# Fitting a minibinder to a basic, partly nonpolar surface

How can a small protein cover a patch of aromatic and aliphatic side chains while also accommodating the lysines, arginine and exposed backbone around it? That is the problem posed by this site on the ribonuclease P protein component of Leuconostoc mesenteroides subsp. mesenteroides. A 90-residue minibinder approaches it mainly through its fourth strand and second helix.

Target sequence: MRKTFRIKKPEEFQHVFNKHRSVANKYFIVYQMDKPEQKHFRVGLSVSKKVGKAHERVWVKRRIRQSLLELKPELPQELDLLVIARPAAAHRSQKFLKNQMIHVLKLAKILKEENE

Starting binder sequence: DDELEEALEEVAKELGLKIKVRMGGDDKEPGLVVYVERKGPNEFDVRTTLNGKILAAFKDFPDPNASPYEVARLILEIMDEIFEEKKALQ

This is the structural model for those sequences.
Amino acid sequence: MRKTFRIKKPEEFQHVFNKHRSVANKYFIVYQMDKPEQKHFRVGLSVSKKVGKAHERVWVKRRIRQSLLELKPELPQELDLLVIARPAAAHRSQKFLKNQMIHVLKLAKILKEENE
Amino acid sequence: DDELEEALEEVAKELGLKIKVRMGGDDKEPGLVVYVERKGPNEFDVRTTLNGKILAAFKDFPDPNASPYEVARLILEIMDEIFEEKKALQ
């Protein structure tokens, strides 16, 4: 995922956290903020320290980034997204985490539910 | 929802959380309070306040077959994780 798609500044992370529009499932907590006039979506990632050691958390971040890259055509562009990986996300395959990401993003109404 | 309230209090004790649990109410109660409101069979609005100021809020979607204990555990663990992440950003 290109660096331009990442939220980097601590104050921007905090701003997204101050919104009361988070949605959670067993694996992820998702915050969203509408960003009018933004050309492409941005993502902040955090992984719970309970997931494991630093290398384990880096692997989870990489899997989340890959999942979001694959979902990029379906994501709104005027959006800042903050994803927190919960401890249950540890040691899960790329395919599993992508499916759980799709699930939580649908619950958050970021992805459309087309097949009821 | 008496079973869910009892479960929330039990799980808070297990997790070492010094919080008050309320199944609804206005955000004016002093201290650290978690308000839980059922919005549907498997949908809950949760907010946490400190002396009336909202610190965190989220919507939770537990498994349809989850017991009251499992629902309570999901709610309070998510809340605790949100607080841990906010501390990490200070």

All structures here are modelled, and the effects on binding are computed estimates that no experiment has tested. Each variant carries one binder mutation and is compared with the reference, meaning the best design so far. The starting binder is the first reference.

## 1. A57→V

Q: Is A57→V, in the fourth strand, an upgrade over the reference for binding?

A: No, it's predicted to be a large downgrade. In the reference, binder A57 hydrogen-bonds through its backbone to target S22. With valine there, the model cannot settle on a reliable placement of the binder. Valine usually suits strands, but its branch next to the backbone may be awkward where the two chains run so close. Alanine stays.

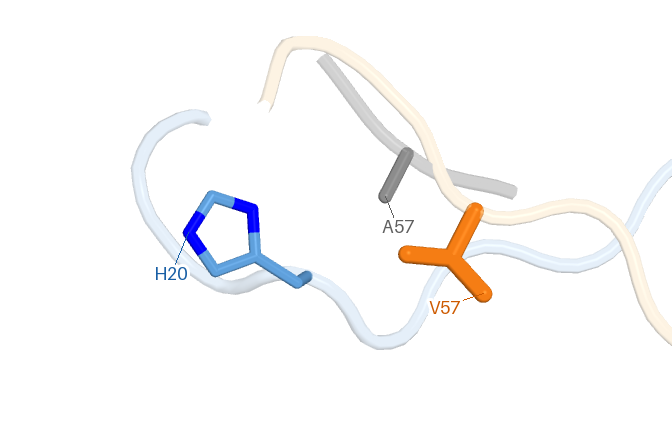
A57→V is laid onto the earlier design's pose near target H20, with the old side chain gray, the new one orange and the target blue. In every panel, a dashed line is a polar contact in that particular model; the text counts only contacts that most of the models share.

## 2. E85→A

Q: True or false: E85→A, in the second helix, would boost the binder's predicted affinity.

A: True, predicted affinity rises sharply. Binder E85 lies against target F17 and I84 and hydrogen-bonds to target S46. Alanine keeps only the I84 contact, while binder I82 now settles against target I29 and Y31. Burying a carboxylate among nonpolar groups is costly, so removing it probably lets the helix sit better, outweighing the lost hydrogen bond. This variant becomes the reference.

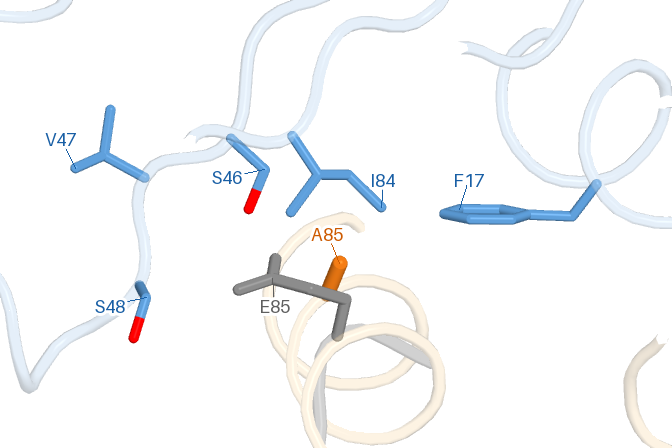
E85→A is shown with target F17, S46, V47, S48 and I84.

## 3. I82→R

Q: Is this binder improved by I82→R, in the second helix?

A: It appears not; modelled binding worsens. Arginine trades isoleucine's contact with target I29 for one with F17, and both touches and hydrogen-bonds to target Y31. Other contacts form, including a salt bridge from binder D63 to target K26, but binder I78 leaves target A24. The gains apparently cannot repay putting a charge into a nonpolar patch.

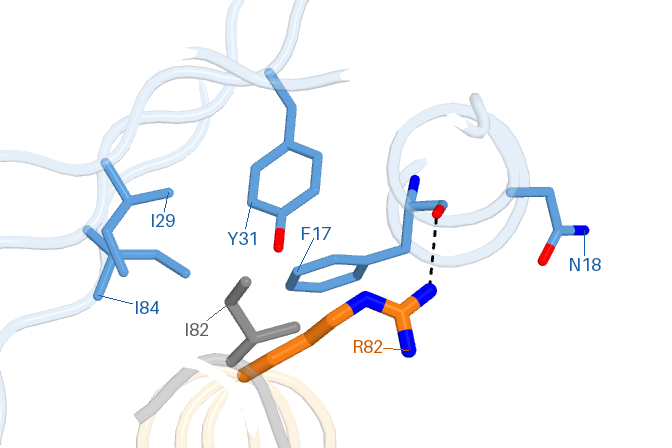
I82→R is shown with target F17, N18, I29, Y31 and I84.

## 4. L55→F

Q: Is L55→F, in the fourth strand, an upgrade over the reference?

A: No, it's a predicted downgrade. Binder L55 only grazes target H20, and phenylalanine does no more. The larger ring adds nothing visible to the interface, and the contacts do not explain why it fares worse.

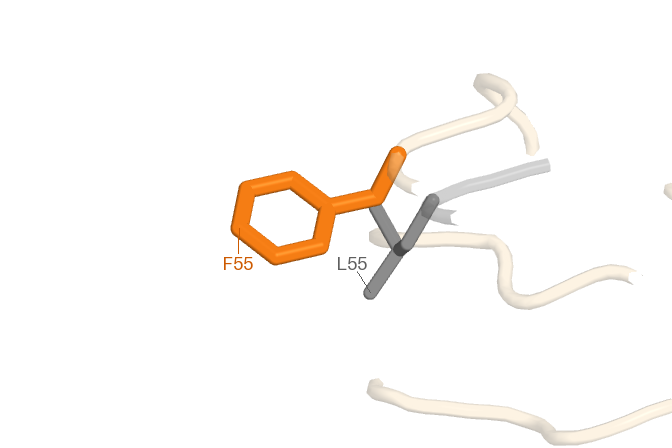
L55→F is shown with no target residue close enough to draw.

## 5. E81→P

Q: True or false: E81→P, in the second helix, would raise computed affinity.

A: False; computed affinity stays about level. Binder E81 forms a salt bridge with target R86 and rests against R86 and P87, whereas proline touches target I29. Binder D80 gains a salt bridge to target K50, and binder L74 a backbone hydrogen bond to target R86. Meanwhile binder I78 and I82 lose touch with target A24 and Y31, respectively. These gains and losses may roughly cancel, and the reference keeps E81.

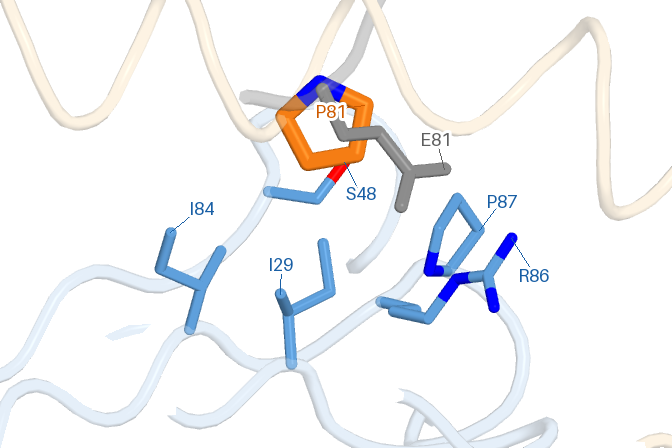
E81→P is shown with target I29, S48, I84, R86 and P87.

## 6. Q90→W

Q: Is this binder improved by Q90→W, at its C-terminus?

A: It appears not; predicted binding weakens. Binder Q90 just brushes target P10, while tryptophan leans on target Q14. A large nonpolar ring on a loose chain end may bury too little surface to be useful, though the contacts alone do not account for the decline.

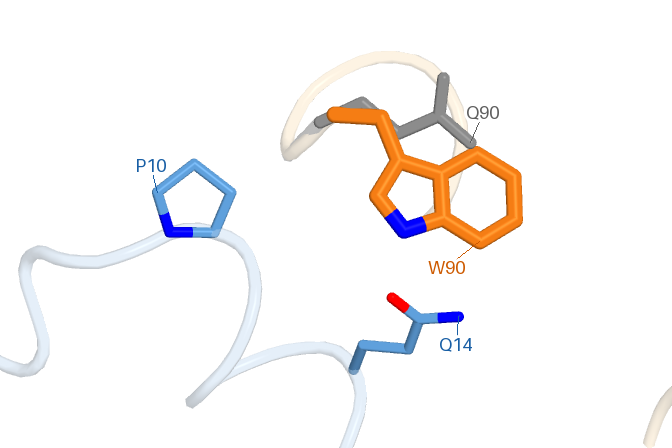
Q90→W is shown with target P10 and Q14.

## 7. E81→W

Q: Is E81→W an upgrade over the reference for binding?

A: No, the model makes it a severe downgrade. Binder E81 pairs with target R86 beside P87, but the tryptophan variant has no dependable bound arrangement, so its contacts are unknown. Since compact proline is tolerated, losing the charge is unlikely to be the whole cause. The bulky ring may also prevent a compensating fit.

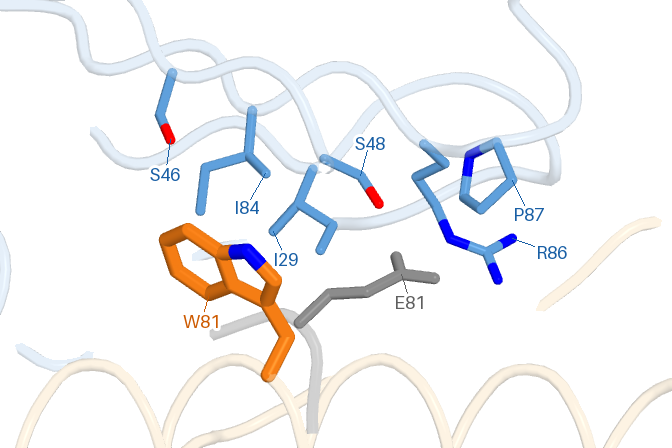
E81→W is laid onto the earlier design's pose beside target I29, S46, S48, I84, R86 and P87.

## 8. I82→A

Q: True or false: I82→A would strengthen predicted binding.

A: False; predicted affinity falls steeply. Binder I82 covers target I29 and Y31, and once it is trimmed to a methyl group the complex can no longer be modelled with assurance. Taken with the arginine variant, this suggests that the position needs a side chain that is both nonpolar and large enough to reach the target's sheet.

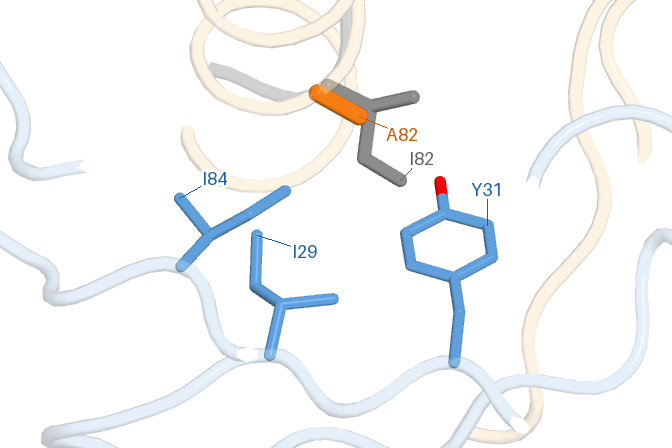
I82→A is shown with target I29, Y31 and I84.

## 9. I54→V

Q: Is this binder improved by I54→V, in the fourth strand?

A: It appears not; modelled binding hardly changes. Both side chains rest against target H20. Valine is one carbon shorter but keeps isoleucine's branched, nonpolar character, which seems sufficient for this contact. The reference retains I54.

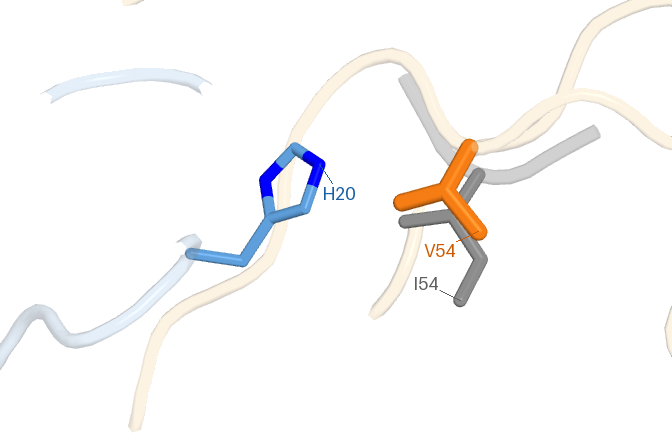
I54→V is shown with target H20.

## 10. D80→L

Q: Is D80→L, in the second helix, an upgrade over the reference?

A: Yes, it's a predicted upgrade. Neither aspartate nor leucine holds a lasting contact with the target in this comparison, so the interface offers no direct explanation. Leucine favors helices more than aspartate does, and it removes a charge from an acidic stretch of the binder, so it may steady the helix. The mutation is carried forward alongside A85.

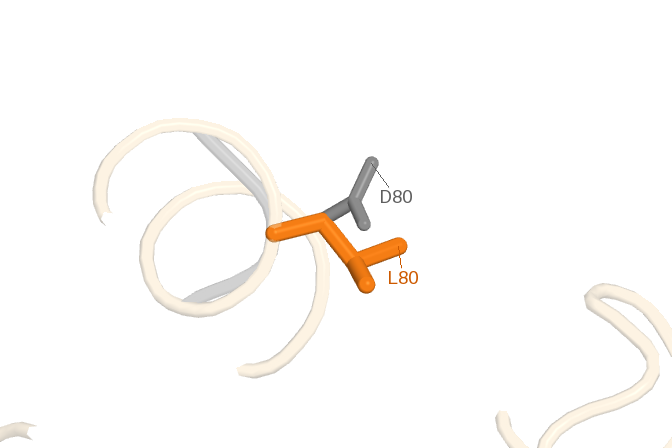
D80→L is shown with no target residue near enough to draw.

## 11. L89→Y

Q: True or false: L89→Y, near the end of the second helix, would boost modelled affinity.

A: False; modelled affinity stays roughly level. Binder L89 sits against target F13 and F17. Tyrosine keeps the F13 contact and hydrogen-bonds to the backbone of target L45, while binder A85 picks up target F17. This looks like an even exchange, and leucine stays.

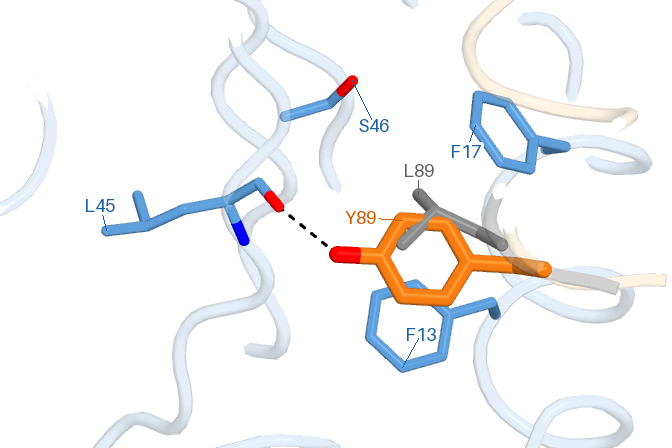
L89→Y is shown with target F13, F17, L45 and S46.

## 12. I78→N

Q: Is this binder improved by I78→N, in the second helix?

A: It appears not; predicted binding worsens greatly. Binder I78 nestles among target A24, I29 and R86. Asparagine still reaches I29 and R86 but loses A24. Binder E81 also gives up its salt bridge with target R86 and hydrogen-bonds to target S48. A polar amide probably suits this nonpolar spot poorly, and the disturbance seems to spread to the neighboring charge pair.

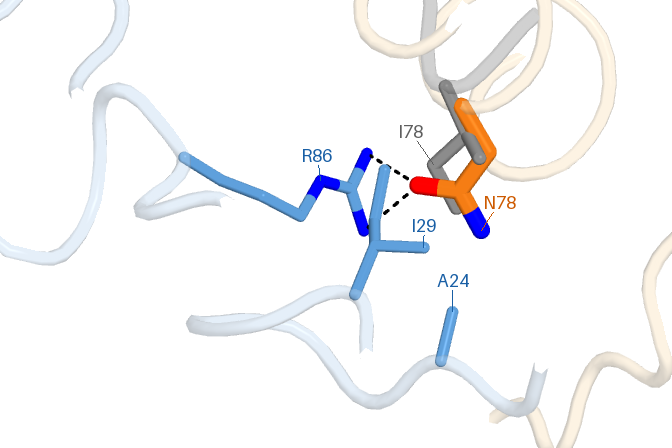
I78→N is shown with target A24, I29 and R86.

## 13. K86→V

Q: Is K86→V, in the second helix, an upgrade for binding?

A: No, it's a computed downgrade. Lysine and valine both touch target F17, so no lost contact explains the result. Lysine's long hydrocarbon stem may lie across the ring better than a short, branched side chain can, and valine is also less comfortable in a helix.

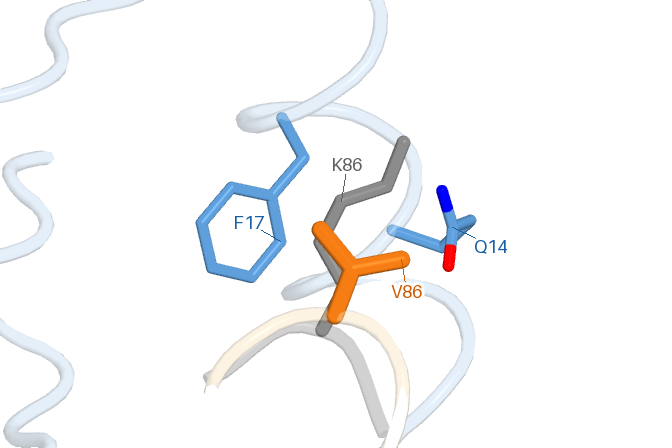
K86→V is shown with target Q14 and F17.

## 14. E81→Q

Q: True or false: E81→Q would increase predicted affinity for the target.

A: False; predicted affinity drops a long way. Glutamine touches and hydrogen-bonds to target R86, but the salt bridge and the contact with target P87 are gone. The two side chains have nearly the same shape, which points to the lost charge. Proline may escape that cost through its compensating contacts, including a salt bridge from binder D80, a residue this reference no longer has.

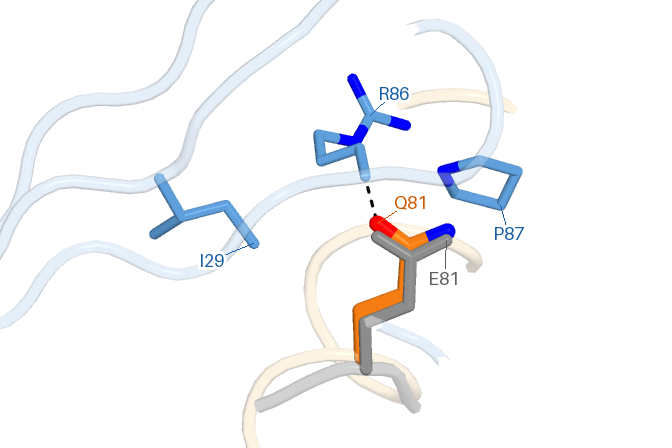
E81→Q is shown with target I29, R86 and P87.

## 15. A57→H

Q: Is this binder improved by A57→H?

A: It appears not; computed binding is much the same. Histidine, like alanine in the current reference, touches target H20 and keeps the backbone hydrogen bond to target S22. There is evidently room for a larger side chain, which suggests that valine's difficulty lies in its branching. The reference keeps A57.

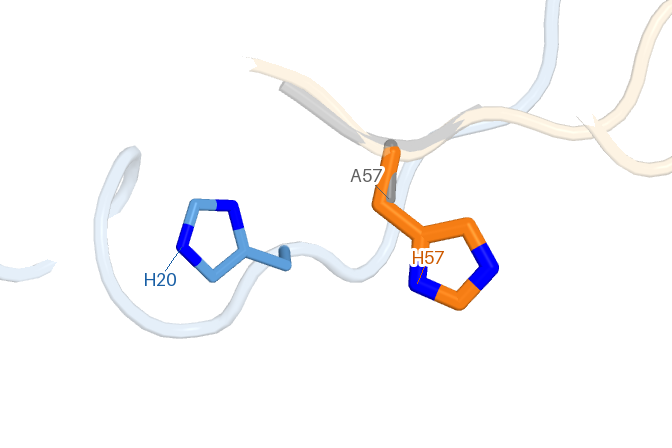
A57→H is shown with target H20.

## 16. L55→I

Q: Is L55→I an upgrade over the reference?

A: No, it's predicted to be a sideways move. Either isomer makes only glancing contact with target H20. Farther along the strand, binder F61 loses its backbone hydrogen bond with target A24, at no evident overall cost. Leucine is retained.

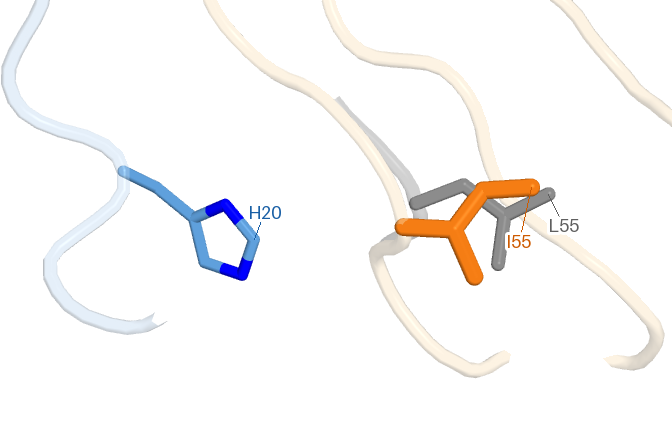
L55→I is shown with target H20.

## 17. D63→E

Q: True or false: D63→E, in the loop after the fourth strand, would boost computed affinity.

A: True, computed affinity goes up. Binder D63 has no persistent partner on the target, whereas glutamate lies against target K26. The extra methylene group probably lets the side chain reach the lysine and bring its negative charge nearer the positive one. This variant becomes the reference.

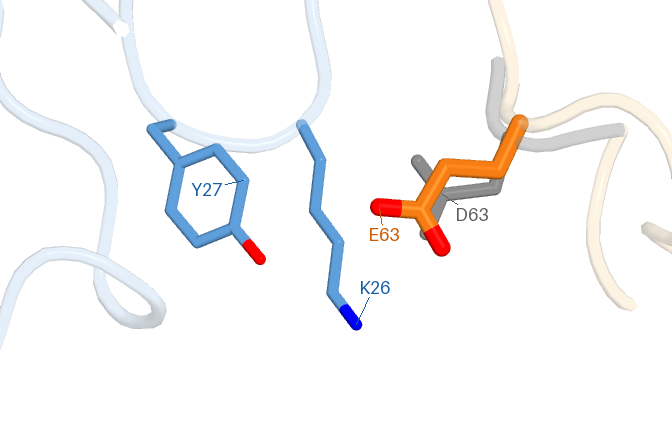
D63→E is shown with target K26 and Y27.

## 18. E63→T

Q: Is this binder improved by E63→T?

A: It appears not; modelled binding weakens. Threonine loses glutamate's contact with target K26 and finds no stable replacement. It is both short and neutral, and because aspartate also trails glutamate, reach seems to matter here, probably together with charge. E63 stays.

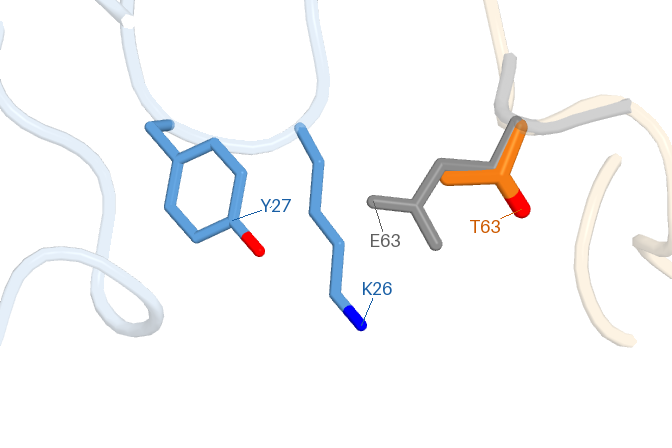
E63→T is shown with target K26 and Y27.

## 19. D60→F

Q: Is D60→F, in the fourth strand, an upgrade over the reference for binding?

A: Yes, the model makes it an upgrade. Binder D60 only skims target A24, while phenylalanine lies across target A24 and N25. The ring likely covers more surface and avoids holding a charge beside the paired strands. That apparently outweighs the loss of the backbone hydrogen bond from binder A57 to target S22. The mutation is kept.

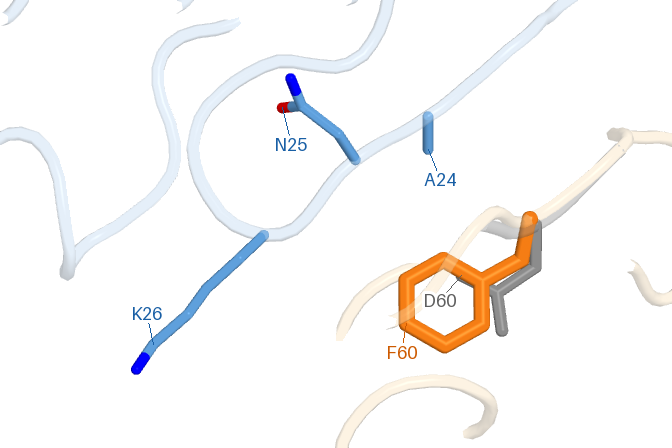
D60→F is shown with target A24, N25 and K26.

## The best design and what the target favors

The best design of the series combines D60→F, D63→E, D80→L and E85→A. It is predicted to bind far better than the starting binder, and its interface is modelled with confidence.

Final binder sequence: DDELEEALEEVAKELGLKIKVRMGGDDKEPGLVVYVERKGPNEFDVRTTLNGKILAAFKFFPEPNASPYEVARLILEIMLEIFEAKKALQ

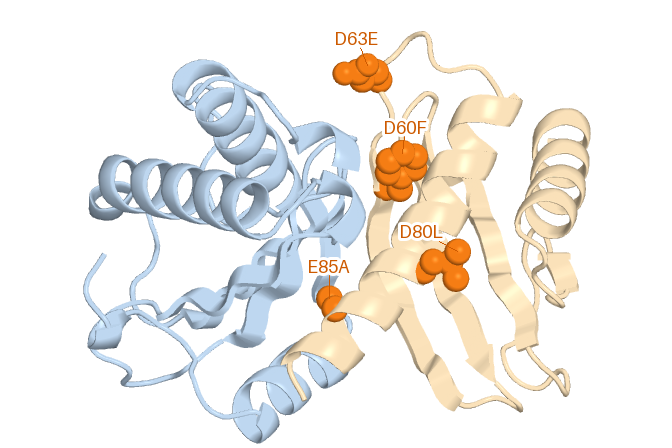
The whole final complex is shown with the target pale blue, the binder pale orange and the side chains that differ from the start as orange spheres.

On the binder's helix, the predictions favor substantial nonpolar side chains at 78 and 82, where isoleucines cover target A24, I29 and Y31, and a small, uncharged residue at 85, facing target I84. Binder E77 and E81 flank this patch with salt bridges to target R86. Toward the helix end, a long side chain at binder 86 suits target F17, and leucine or tyrosine at binder 89 suits target F13. Leucine is preferred to aspartate at binder 80, apparently for indirect reasons.

Along the strand, binder K59 and F61 pair with the target's backbone around S22 and A24, and the F61 ring meets target V23 and L107. The predictions favor adding an aromatic ring at binder 60. In the following loop they favor glutamate at binder 63, which in the final model forms a salt bridge with target K26 and a hydrogen bond to target Y27.

In the binder, the predictions weigh most heavily against valine at 57, asparagine at 78, glutamine or tryptophan at 81, alanine at 82 and glutamate at 85. They also disfavor arginine at 82, valine at 86, short side chains at 63 and large rings at the peripheral positions 55 and 90. Overall, they favor a closely fitted nonpolar center beside a paired strand, with acidic side chains placed where they can reach the target's basic ones.